The target is a thioesterase from Robbsia andropogonis, or possibly one domain of it, and the binder is a nanobody (VHH).

Target sequence: MDAYGHVNNSMYFVYMDQLRILWLESLGLQRPVGQGPAVVNAFMNYRRQLIYPADIICTLYAKPPGRSSMNTRFDVRRQDQPDVVVSDGGATVVWTDYALGQSVPLPDALRARLPAPLA

Starting nanobody: QVKLEESGGGLVQAGRSLRLSCAASEHTDGLYLMGWFRQAPGKERESVAVIESYAKEPSYADSVKGRFTISRDNAKKTLYLQMNSLKPEDTAVYYCAAGRTMMPSGISWGQGTQVTVSS

Computed backbone of the complex, before any changes:
């Protein structure tokens, strides 16, 4: 929250990160040790101010994946105004071998939960 | 930035056990990733055992499954690696790592502790 009672712009990134973690947990993925997601970029568009207190709805969307990457999209809406997007954003996630810092293919189980690539 | 300090390494006969400890400067609950990694002379660093926030159970390298156990004590801000039935091929510098976020630059590494297993 900033000095004017608005949600701090950095908090939208926190909401996006938390929702992505919860989503990944829900999938119960099996994978080689030390291979997992790494966020290589993220962005946020602040369309409207969000004034405390507010009940919010956060939604995470997945786009068709690449070999080792997936693009996600994210929006925030007020619960009492669900047709109005307050903020939207996204992140590029690369599946990574943490020991080597190198990309690896997305797990098959994760790929199966994502939209099919466009032709 | 989480500061990490490994201890418990040393020289040990094959078939014996060691327990490694990693003291963290900050609370370990809520970290997205904590793990043990190792690098033998002339080899690349490899993942040994990892706890991830979005996984129900720790994951292990095939070469250590059934012999090594990762655990953490959040009250003591400490990560452990119990290494049983040690083999000469387990000889390496062992590193602790932790990440609070999924960002690649968010992974902190300790300085390492030497484990040497003699036949």
């Amino acid at each position: 929250m900033d000095a004017y009672g608005h949600v701090n712009n950095s908090m939208y990134f926190v909401y996006m990160d938390q929702l992505r973690i919860l989503w990944l947990e829900s999938l119960g993925l099996q994978r080689p040790v030390g291979q997992g997601p790494a966020v290589v970029n993220a962005f946020m568009n602040y369309r409207r101010q969000l004034i405390y207190p507010a009940d919010i709805i956060c939604t995470l969307y997945a786009k068709p994946p690449g070999r080792s990457s997936m693009n996600t999209r994210f929006d925030v809406r007020r619960q009492d105004q669900p047709d109005v997007v307050v903020s939207d954003g996204g992140a590029t996630v690369v599946w990574t071998d943490y020991a080597l810092g190198q990309s690896v293919p997305l797990p098959d189980a994760l790929r199966a939960r994502l939209p099919a690539p466009l032709a | 930035q989480v500061k990490l300090e490994e201890s418990g390494g040393g020289l040990v006969q094959a078939g014996r056990s060691l327990r490694l400890s990693c003291a963290a400067s900050e609370h370990t609950d809520g970290l997205y990733l904590m793990g043990w990694f190792r690098q033998a002379p002339g080899k690349e660093r490899e993942s040994v055992a990892v706890i991830e926030s979005y996984a129900k159970e720790p994951s292990y390298a095939d070469s250590v499954k059934g012999r090594f156990t990762i655990s953490r004590d959040n009250a003591k801000k400490t990560l452990y690696l119990q290494m049983n039935s040690l083999k000469p091929e387990d000889t390496a510098v062992y590193y602790c790592a932790a990440g609070r976020t999924m960002m690649p630059s968010g992974i902190s590494w300790g300085q390492g502790t030497q484990v040497t297993v003699s036949s």

The target's site spans a helix (R20, I21, L24, E25), strands (G36 to V40, W95, T96, G101, Q102) and loops (L29, R31, V33, G34, Y98 to L100). Numbering is sequential along each chain and follows no antibody scheme. Every structure and binding outcome here comes from computation, not experiment.

Each mutant is compared with the template, the best design up to that point. Changes are always in the binder.

## Mutant 1: Y54N

The Y54N variant's predicted binding parallels the template's. In CDR2, tyrosine hydrogen-bonds to the target's R31 and lies against R31 and P37. The smaller asparagine gives these up and meets the target's I21 instead. The tyrosine's contacts therefore seem replaceable, and the starting design remains the template.

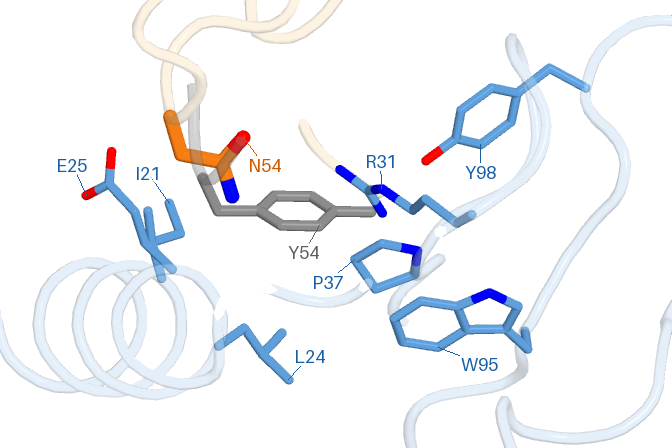
Y54N near target I21, R31 and P37, with the old side chain in gray, the new one in orange and target residues in blue. Only one of the repeated predictions is pictured each time, with dashes for its possible hydrogen bonds; some don't hold up in repeat predictions, and the text doesn't count them.

## Mutant 2: L33F and S53K

If you make L33F and S53K, predicted binding stays put. Phenylalanine in CDR1 rests against the target's Y98, as leucine does. In CDR2, serine only grazes target I21 and lysine finds no lasting partner. Binder M103 gains target V39 while binder Y54 loses target P37, possibly an even trade. Neither change is kept.

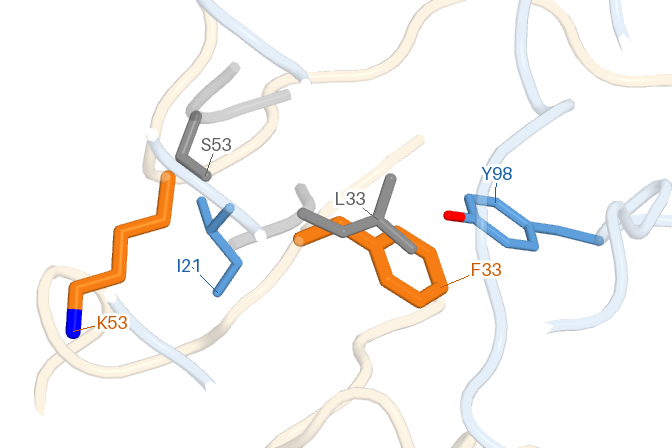
L33F and S53K with target I21 and Y98.

## Mutant 3: E52P and Y54H

The model suggests that E52P with Y54H leaves affinity lower than before. E52 in CDR2 forms a salt bridge with the target's R31, which uncharged proline cannot replace. Histidine also leaves R31, along with P37, for target I21. Since Y54N makes a similar shift harmlessly, E52P is the likelier cause, though it is not tested alone. The template stands.

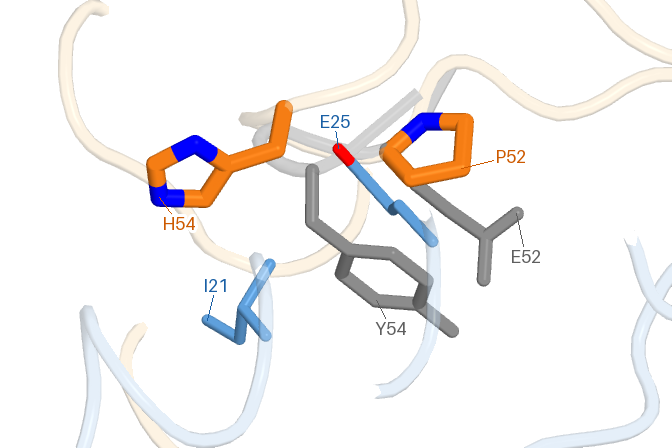
E52P and Y54H with target I21 and E25, the old binder laid onto the new pose.

## Mutant 4: S53M and Y54R

The S53M, Y54R variant is predicted to bind about as well as the template. Methionine only brushes the target's Q18 and I21, little more than serine does. Arginine trades target R31 and P37 for I21, which binder Y32 now meets too. Contact with the helix appears to make up for the losses without bettering them, and the pair is set aside.

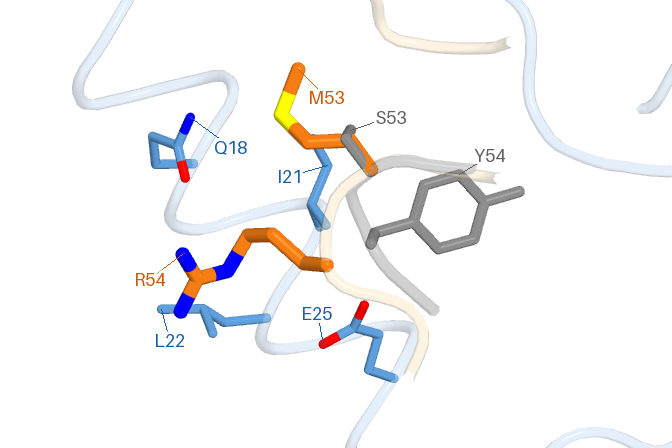
S53M and Y54R with target Q18, I21, L22 and E25, the old binder laid onto the new pose.

## Mutant 5: Y32L and Y54L

With Y32L and Y54L, computed binding holds steady. Y32 in CDR1 only skims the target's P37 and Y98, whereas leucine settles against I21. L54 leaves target R31 and P37 for I21 and L22. Leucines suit these nonpolar helix residues, but the exchange brings no net gain and is not adopted.

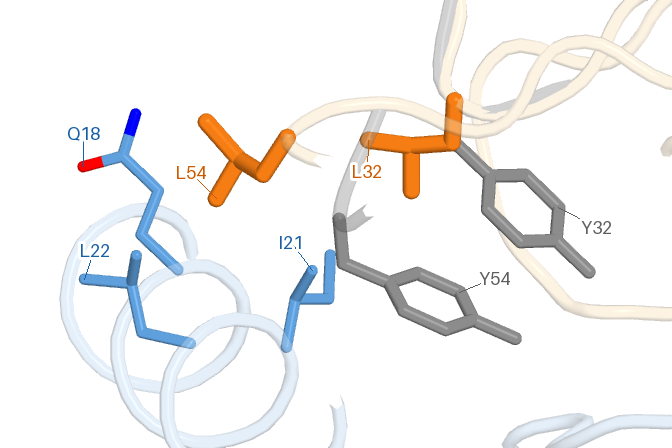
Y32L and Y54L with target Q18, I21 and L22, the old binder laid onto the new pose.

## Mutant 6: Y54E

Y54E leaves modelled affinity where it was. Glutamate could in principle pair with the target's R31, but it lies against I21 and loses the tyrosine's contacts with R31 and P37. With both arginine and glutamate tolerated, charge seems to matter little at position 54. The template is unchanged.

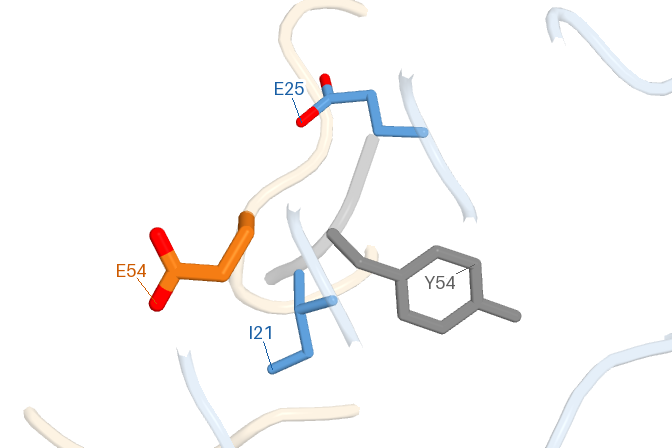
Y54E with target I21 and E25, the old binder laid onto the new pose.

## Mutant 7: E52D and Y54T

The E52D, Y54T variant falls far below the template in predicted binding and is dropped. It has no reliable modelled placement, so its contacts cannot be read. Both changes replace residues that hold the target's R31. Aspartate keeps the charge but is one carbon shorter and may not reach the arginine, although threonine could share the blame.

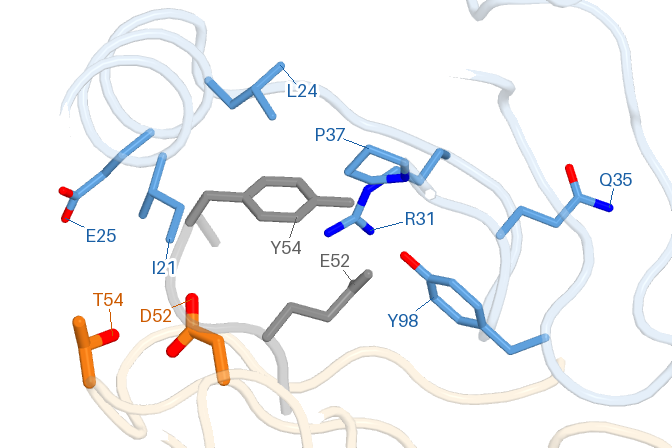
E52D and Y54T laid onto the template's pose, near target I21, R31 and P37.

## Mutant 8: I107T

If you make I107T, expected binding stays put. This CDR3 isoleucine only just reaches the target's Y98, and the smaller, more polar threonine has no consistent contact. The position seems to contribute little, and the template keeps isoleucine.

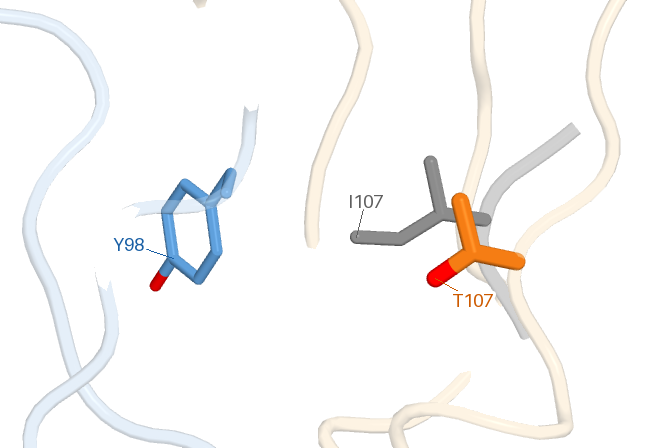
I107T beside target Y98.

## Mutant 9: V50I

The model suggests that V50I leaves affinity unchanged. Both branched, nonpolar side chains sit against the target's V33 from CDR2. The extra carbon fits but finds no new partner, so valine stays.

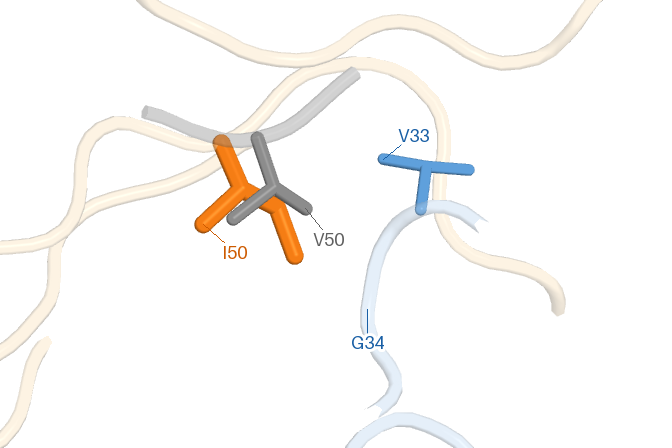
V50I beside target V33 and G34.

## Mutant 10: Y54D and S59P

The Y54D, S59P variant underperforms the template in predicted binding and is discarded. In the template, Y54 holds the target's R31 and P37, and S59 in CDR2 touches V33. The mutant cannot be placed with confidence, so contacts offer no explanation. Proline may distort the backbone at 59, a reasonable suspicion given that position 54 accepts the related asparagine and glutamate.

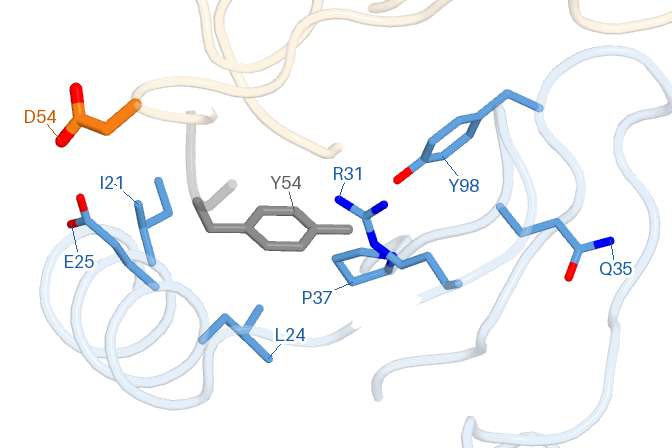
Y54D laid onto the template's pose, near target I21, R31 and P37.

## Mutant 11: Y54W

If you make Y54W, predicted binding goes up. Tryptophan loses the hydrogen bond to the target's R31 but still lies against R31 and P37, and it also reaches I21, L24, L29 and W95. Its broad double ring probably fills a mostly nonpolar patch that the smaller or more flexible residues only partly cover. This mutant becomes the template.

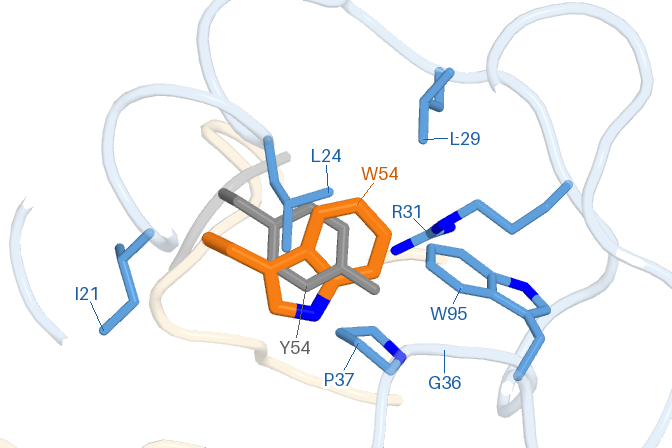
Y54W among target I21, L24, L29, R31, P37 and W95.

## Mutant 12: W54Q and S59E

The model suggests that W54Q with S59E leaves affinity far lower than before. Glutamine keeps the target's I21 and meets E25, but abandons L24, L29, R31, P37 and W95. Binder Y32 loses the hydrogen bonds it makes in this template to target Y98 and the P37 backbone, and binder K56 loses target E25.

E59 still touches target V33. Emptying the tryptophan's patch probably explains much of the drop, though a charge beside that valine may add to it. The template keeps W54 and S59.

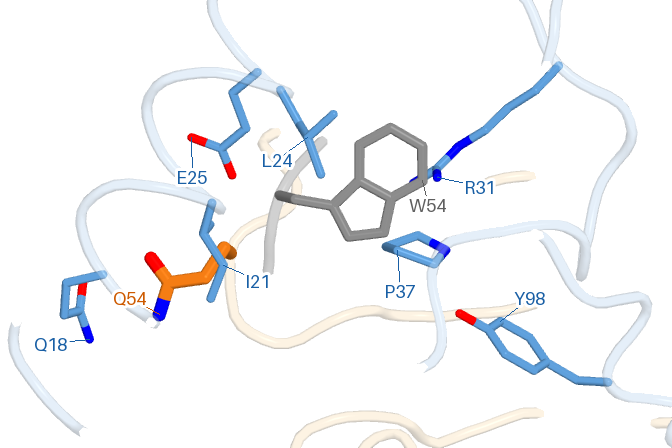
W54Q with target I21, L24, E25, R31 and P37.

## Mutant 13: Y32F and A55V

The Y32F, A55V variant outperforms the template in predicted binding. Without a hydroxyl, F32 cannot hydrogen-bond to the target's Y98 or P37 backbone, and its ring rests against both residues instead. V55 in CDR2, like alanine, hardly reaches target R31, and binder W54 loses target I21.

Nonpolar contact may serve position 32 better than hydrogen bonds that compete with water, but the contacts do not settle which change helps. Both are carried forward.

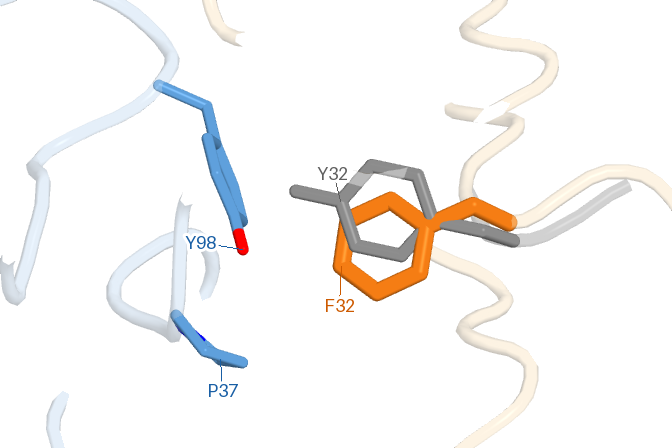
Y32F with target P37 and Y98.

## Mutant 14: L33Y and S59L

With L33Y and S59L, computed binding goes down sharply. Y33 stays against the target's Y98, and L59 adds target R31 to serine's contact with V33. Elsewhere, binder E52 gains a hydrogen bond to target Y98, W54 regains I21, and M103 meets V40.

Against that, binder F32 loses target Y98, W54 loses L29, and framework R45 loses its hydrogen bond to the target's A99 backbone. The bulkier pair may push the binder out of its best fit, but the contacts do not clearly account for so large a fall. Neither change is kept.

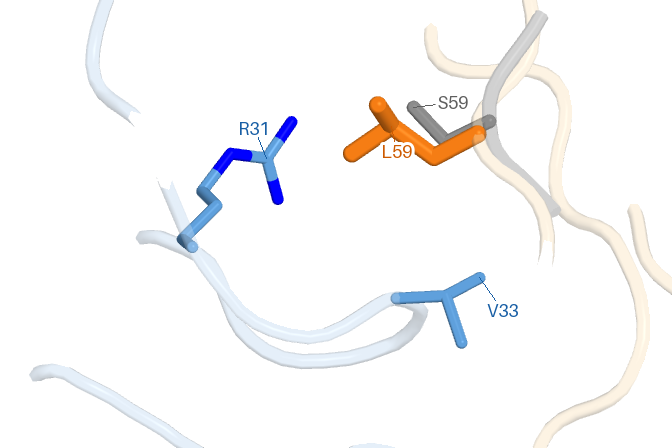
S59L with target R31 and V33.

## Mutant 15: G99M and P104Y

The model suggests that G99M with P104Y, both in CDR3, leaves affinity higher than before. Glycine has no steady partner, while methionine lies against the target's Y98. P104 touches only target A38 in this template. Tyrosine covers A38, V40 and T96, forms a backbone-to-backbone hydrogen bond with V39, and hydrogen-bonds to the G101 backbone.

Unlike proline, tyrosine has a backbone NH to offer a strand, which may explain the new pairing. Binder W109 also gains target A99, while F32 loses Y98 and K56 loses E25. The two changes cannot be credited separately, and both enter the template.

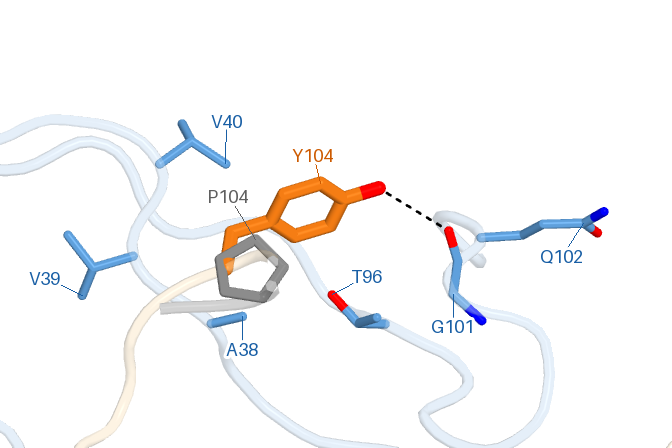
P104Y with target A38, V39, V40, T96 and G101.

## Mutant 16: V50L and Y104F

The V50L, Y104F variant's predicted binding parallels the template's. Leucine meets the target's V33 as valine does. Phenylalanine keeps target A38, V40 and T96 and the backbone bond with V39, but loses the bond to G101, and binder W109 loses target A99. The ring and backbone at 104 thus seem to matter more than the hydroxyl. The template stays as it is.

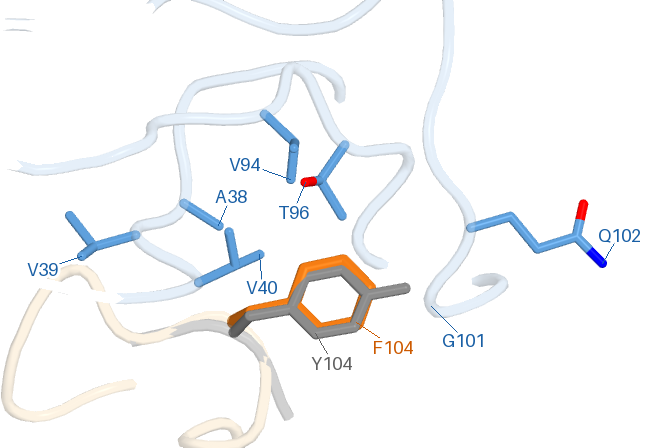
Y104F with target A38, V39, V40, T96 and G101.

## Mutant 17: F32V

If you make F32V, predicted binding goes down. Phenylalanine lies against the target's P37, whereas valine only grazes I21, and binder M102 loses target A38. Valine is probably too short for firm contact here; the longer leucine does reach I21 in mutant 5, on an earlier template. F32 stays.

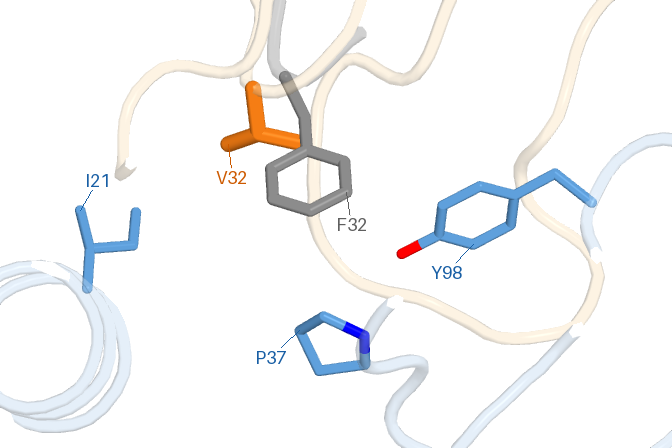
F32V with target I21, P37 and Y98.

## The final design

The best design overall is mutant 15, which carries Y32F, Y54W, A55V, G99M and P104Y. It is predicted to bind far better than the starting nanobody, with a confidently modelled interface.

Final sequence: QVKLEESGGGLVQAGRSLRLSCAASEHTDGLFLMGWFRQAPGKERESVAVIESWVKEPSYADSVKGRFTISRDNAKKTLYLQMNSLKPEDTAVYYCAAMRTMMYSGISWGQGTQVTVSS

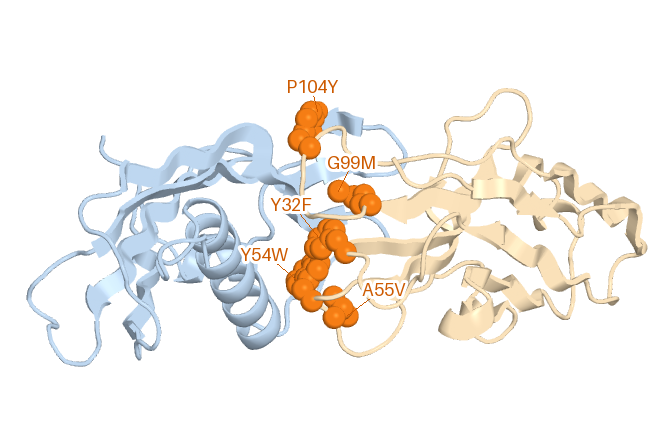
The final complex, with the target in pale blue, the binder in pale orange and side chains that differ from the start as orange spheres.

## What this target wants

The predictions favor broad nonpolar contact around a few polar anchors. In CDR2, that means tryptophan at 54 against the target's L24, L29, R31, P37 and W95, with glutamate at 52 for the salt bridge to R31. Position 50 can be valine, isoleucine or leucine against target V33, which binder S47 and S59 also touch.

In CDR1, the predictions favor phenylalanine at 32 over target P37. In CDR3, they favor an aromatic residue at 104, which joins binder M102 in covering the target's strand and bonding to the V39 backbone. The target's Y98 to L100 loop is met by binder L33 and M99 and by framework F37, E44, R45 and W109.

Avoid shrinking position 32 to valine or giving up W54. Replacing E52 or S59 also looks risky, since every mutant that does so has weaker predicted binding, although each carries a second change. The substitutions tried at 50, 53 and 107 bring no predicted gain.